Sequence changes in a minibinder against a DUF4440 domain-containing protein

A tryptophan, set on a strand among other aromatic residues, marks the site studied here on a DUF4440 domain-containing protein from Lactobacillales. All structures and binding changes described are computational predictions, not experimental observations.

Target sequence: MVFYEDTYTPEQKAIAKELIALEIDALNRFYRGDSSGYAKLWSQTNFSYFDANFSERIDTYEDIYDFLMSRVEGKVKVDHYDFVAPRAQFVGDLAILSYSLPNDDNPRSKHYNVIEVFQRDQNDEWKVIHSTWQGLDPAKKNSGTVII

Starting binder: PFTFADRQFLAALESGDDDYYSDSFMGQDIKVSEDELLAFAREKLGMTREQFKEFRRRARERQ

The 63-residue binder meets the target mainly through its first helix and the following loop. Every change is made in the binder, and each mutant is compared with the parent sequence, the best design up to that point.

Ser24Arg alters a loop residue resting against target Asn53. It is likely beneficial for binding and is carried forward. The arginine keeps that contact and hydrogen bonds to the backbone of target Arg108, which may outweigh its closeness to the positive charges of target Arg108 and Lys110.

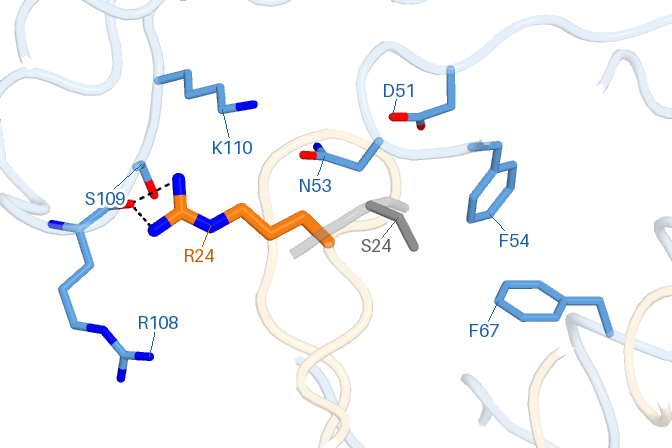
Ser24Arg near target Asn53, Arg108 and Lys110, with the old side chain gray, the new one orange and target residues blue. Only one of the repeated predictions is pictured each time, with dashes for its possible hydrogen bonds; only those that persist from model to model count as bonds in the text.

Phe4Tyr/Arg24Glu/Phe25Asn replaces that arginine and two phenylalanines. Helical Phe4 lies against target Phe54, Glu56, Ile58, Asp63 and Phe67, and loop Phe25 against target Phe30, Tyr49, Phe54, Ile64, Phe67, Leu68 and Val72. Predicted binding is diminished, and the mutant cannot be placed reliably. Asparagine seems ill suited to such nonpolar surroundings, but the changes are not separated.

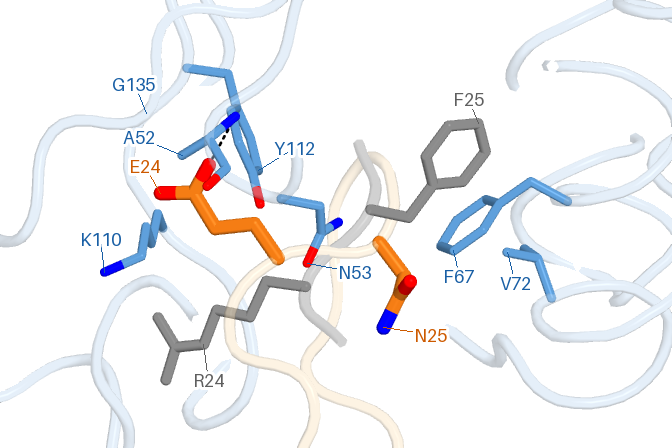
Phe25Asn and Arg24Glu near target Asn53, Phe67, Val72 and Lys110.

Phe4Ala/Glu36Leu removes the Phe4 ring and the second helix's salt bridge to target Lys75. This mutant is predicted to be much the weaker binder, with an uncertain pose. Alanine cannot cover the same surface and leucine cannot pair with a charge, so either could contribute.

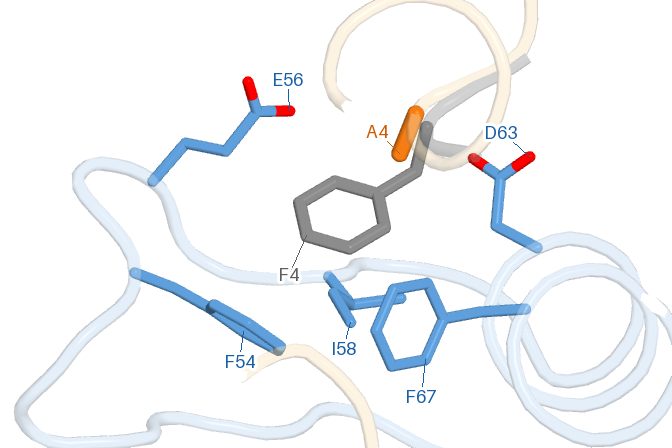
Phe4Ala, laid onto the parent's pose, with target Phe54, Ile58 and Phe67.

Gly27Asn adds a side chain where the loop's backbone hydrogen bonds to target Ser109. The change reduces computed binding, and no dependable pose emerges. The loop may need glycine's small size or its freedom of backbone conformation.

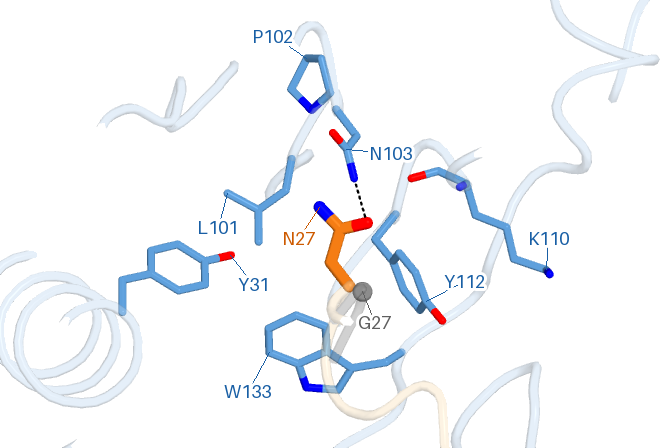
Gly27Asn near target Tyr31, Asn103, Tyr112 and Trp133.

Arg24Lys/Phe25Ser/Lys31Arg alters the arginine beside target Asn53, the ring among the target's nonpolar residues, and a loop lysine whose backbone bonds to target Lys75. Modelled engagement is greatly reduced, and placement is unreliable. The two basic substitutions preserve charge, making loss of the ring the likeliest cause, though an unproven one.

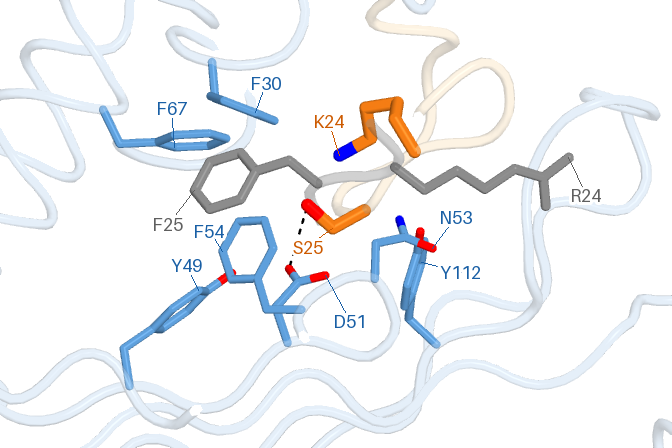
Phe25Ser and Arg24Lys near target Phe30, Tyr49, Asn53 and Phe54.

Arg7Glu reverses a first-helix charge that forms a salt bridge with target Glu56. It is likely detrimental to binding. The glutamate makes no lasting contact, and binder Phe4 also loses touch with Glu56. A positive partner appears to suit this acidic residue.

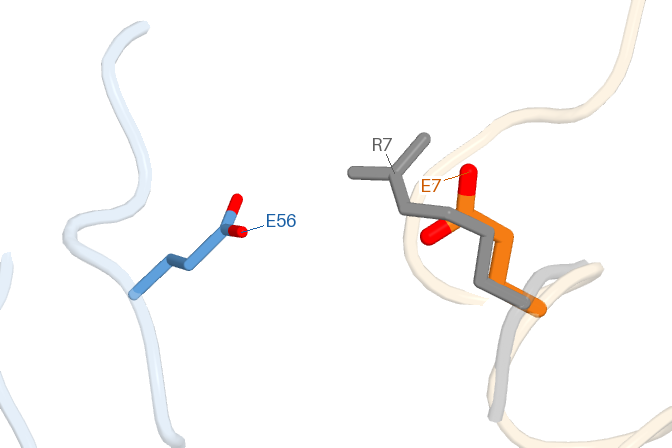
Arg7Glu with target Glu56.

Arg24Thr/Gly27Ala changes the residues bonded to target Arg108 and Ser109. Binding is expected to weaken. Thr24 hydrogen bonds to target Asn53 and both new residues touch target Tyr112, but the earlier bonds disappear, and binder Ile30 leaves target Arg71 and Val72. The new contacts apparently do not repay these losses.

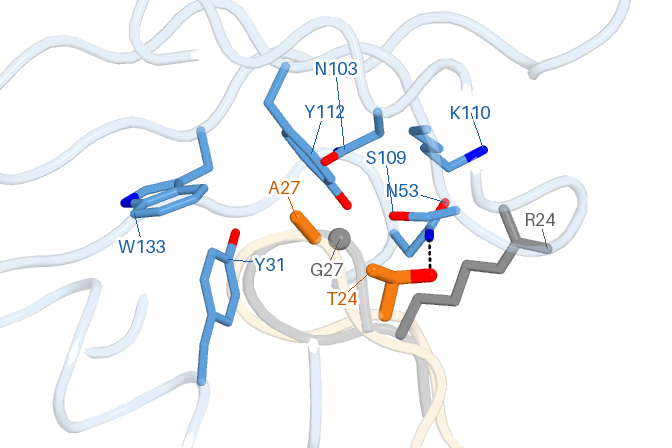
Arg24Thr and Gly27Ala near target Asn53, Ser109 and Tyr112.

Phe4His exchanges the ring lying against target Phe54, Ile58 and Phe67 for another. The mutant is a far weaker binder in the prediction and has no well-defined pose. This single change suggests that a ring alone is insufficient, histidine being smaller and more polar than phenylalanine.

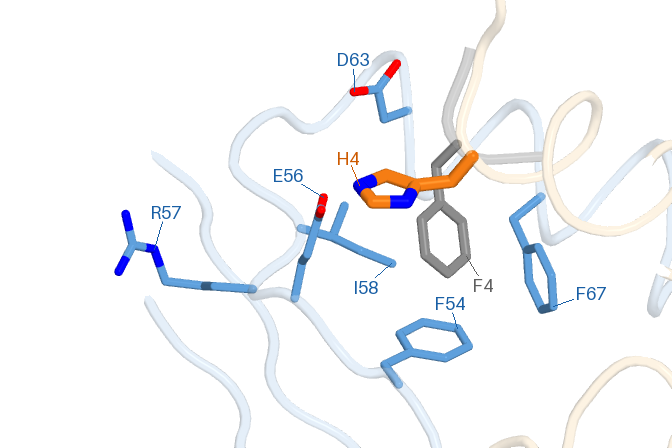
Phe4His with target Phe54, Glu56, Ile58, Asp63 and Phe67.

Met26Phe/Gln28Ala/Val32Tyr alters the loop. Met26 sits among target Phe30, Tyr38, Trp42 and Trp133, with a backbone bond to target Asp51. Gln28 touches target Phe30, Tyr31 and Val76, while Val32 grazes target Arg71 and Lys75. The combination lowers predicted binding. Phe26 retains the aromatic neighbors and adds target Tyr49, but its backbone bond moves to target Tyr31. Ala28 keeps only Val76, Tyr32 rests on Arg71, and a salt bridge to Arg71 passes from binder Asp23 to Asp6. A shifted backbone or the shorter residue 28 could explain the decline.

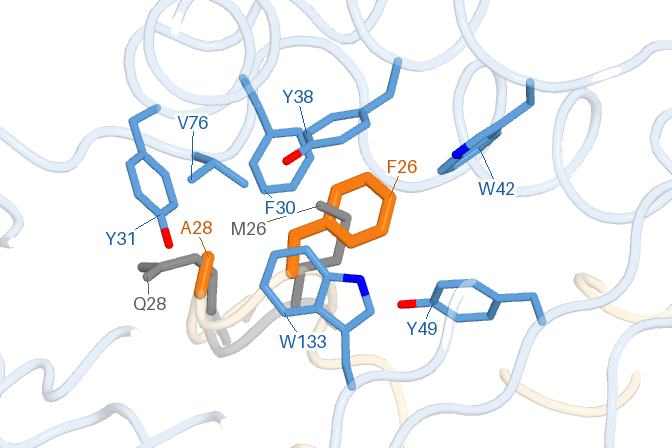
Met26Phe and Gln28Ala with target Phe30, Tyr31, Trp42, Val76 and Trp133.

Phe4Val/Phe9Leu/Gln28Phe replaces the ring at target Phe54, a helical ring against target Arg71, and the glutamine beside target Val76. It is likely very detrimental to binding, and the complex is poorly determined. The result agrees with earlier Phe4 replacements without isolating that position.

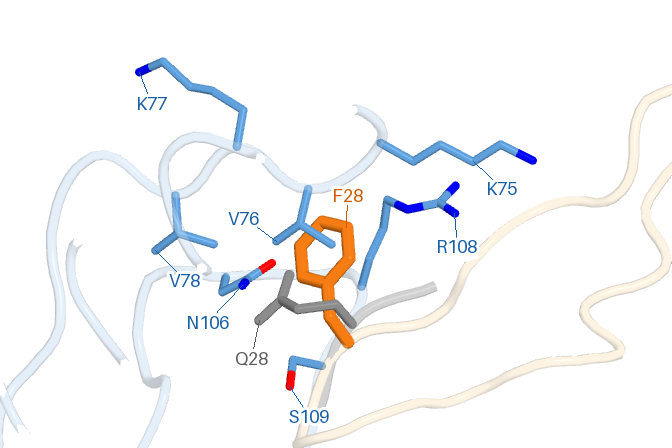
Gln28Phe near target Val76, Val78 and Ser109.

Ala11Lys/Tyr21Asp/Lys31Pro changes two residues without steady target contacts and the lysine whose backbone bonds to target Lys75. Modelled binding is enhanced, and all three changes are kept. Pro31 preserves that bond, Asp21 brushes target Arg108, Lys11 has no steady partner, and binder Phe25 gains target Trp42. Proline may stiffen the loop and aspartate may complement nearby positive charge, but the contacts do little to explain the gain.

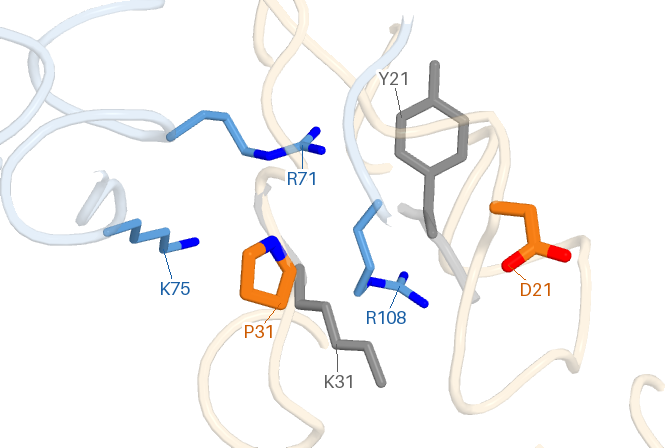
Lys31Pro and Tyr21Asp near target Arg71, Lys75 and Arg108.

Phe9Leu/Met26Gly shrinks the ring on target Arg71 and deletes the side chain in the aromatic cluster. Predicted binding is much weaker. Leu9 still touches Arg71 and Gly26 keeps the backbone bond to target Asp51, but contact with target Phe30, Tyr38, Trp42 and Trp133 vanishes at this position. The vacated space is the probable cost.

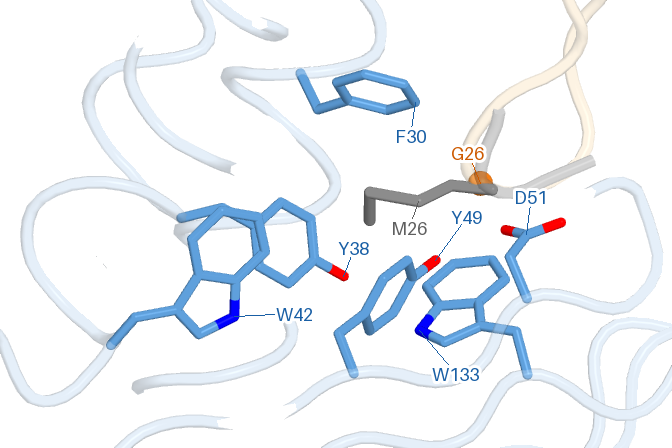
Met26Gly with target Phe30, Tyr38, Trp42, Asp51 and Trp133.

Phe4Leu/Met26Val puts branched aliphatic residues in place of the ring at target Phe54 and the methionine at target Trp133. The pair sharply reduces computed binding and leaves the pose in doubt. Both remain hydrophobic, so size and shape seem to matter at one or both sites.

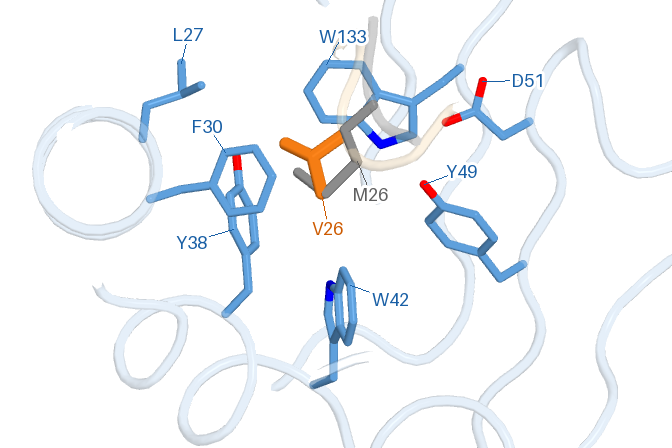
Met26Val near target Phe30, Tyr38, Trp42 and Trp133.

Ser22Glu/Val32Phe alters a loop serine that skims target Asn53 and the valine against target Arg71. Predicted engagement improves, and this mutant becomes the parent sequence. Glu22 lies against target Phe54 and hydrogen bonds to target Ser55 and, through its backbone, Arg71. Phe32 stays on Arg71, while binder Asp23 loses its salt bridge there. Glutamate's longer reach plausibly helps, although it is not tested alone.

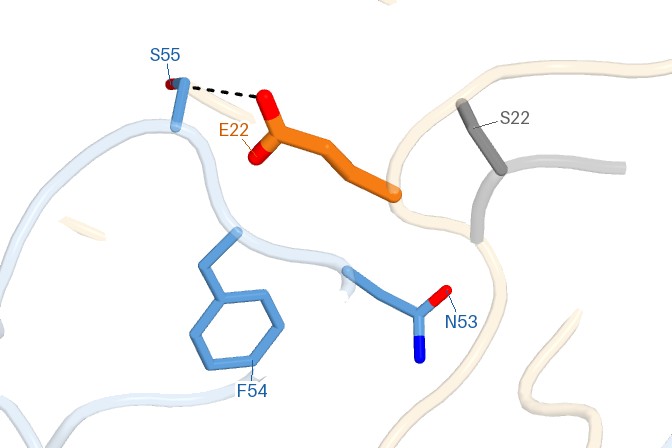
Ser22Glu with target Asn53, Phe54 and Ser55.

Asp23Ser/Phe32Val replaces a loop aspartate now only grazing target Arg71 and restores valine in place of the ring against that arginine. It is likely beneficial for binding and is retained. Ser23 has no steady contact and Val32 only light ones, but binder Ala5 gains target Asp66 and binder Gln8 gains target Phe54. The benefit may come indirectly from the seating of the helix, and the ring at position 32 appears dispensable.

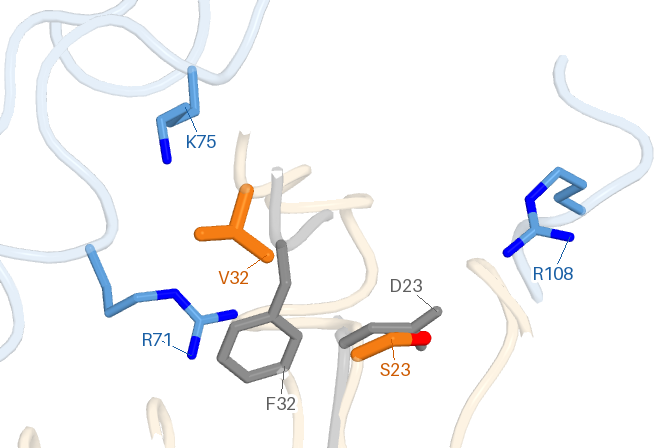
Phe32Val and Asp23Ser near target Arg71, Lys75 and Arg108.

Met26Val is examined alone, at the position facing target Phe30, Tyr38, Trp42 and Trp133. Predicted binding is greatly diminished, with no trustworthy pose. Short, branched valine probably cannot follow methionine's flexible path among the rings. This change could by itself account for the Phe4Leu/Met26Val result.

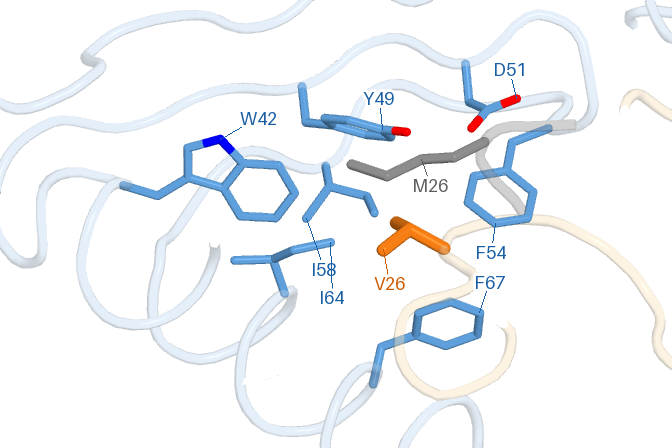
Met26Val, laid onto the parent's pose, near target Trp42, Tyr49 and Asp51.

Glu22Leu/Pro31Tyr replaces the glutamate at target Phe54 and Ser55 and the proline against target Lys75. The mutant is expected to bind far more weakly. Leu22 makes no steady contact, and Tyr31 keeps only the backbone bond. Binder Asp19 also loses its salt bridge to target Arg108. Lost hydrogen bonding and a looser loop are both plausible causes.

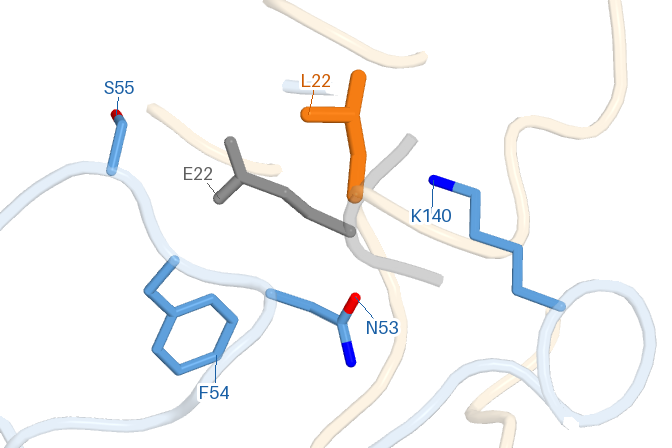
Glu22Leu near target Asn53, Phe54 and Ser55.

The best design overall is the Asp23Ser/Phe32Val mutant, which differs from the start by Ala11Lys/Tyr21Asp/Ser22Glu/Asp23Ser/Ser24Arg/Lys31Pro. It is predicted to bind far better than the start, through a confidently modelled interface in which binder Lys11 also hydrogen bonds to target Ser55.

Final binder: PFTFADRQFLKALESGDDDYDESRFMGQDIPVSEDELLAFAREKLGMTREQFKEFRRRARERQ

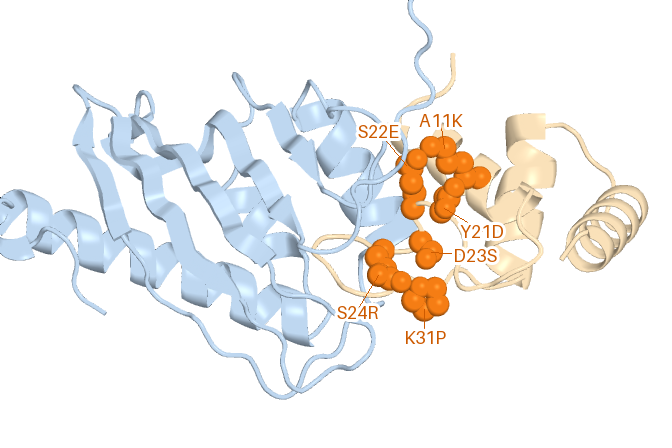
The final complex, with the target pale blue, the binder pale orange and side chains that differ from the start as orange spheres.

For this target, the predictions favor a binder with large nonpolar anchors: Phe4 against target Phe54, Ile58 and Phe67, Phe25 in the neighboring hydrophobic patch, and a long, flexible Met26 among target Phe30, Tyr38, Trp42 and Trp133. Single changes support positions 4 and 26, whereas the case for position 25 rests on contacts and combined changes. Glycine is preferred at binder position 27.

Around these anchors, the predictions favor binder Arg7 opposite target Glu56 and Arg24 beside target Asn53. With less direct evidence, they also favor Glu22 reaching target Ser55, and Pro31 and Glu36 at target Lys75. They argue against smaller or more polar anchors, a side chain at position 27 and negative charge at position 7. In these models, the gains come from adjusting the periphery while the anchors stay intact.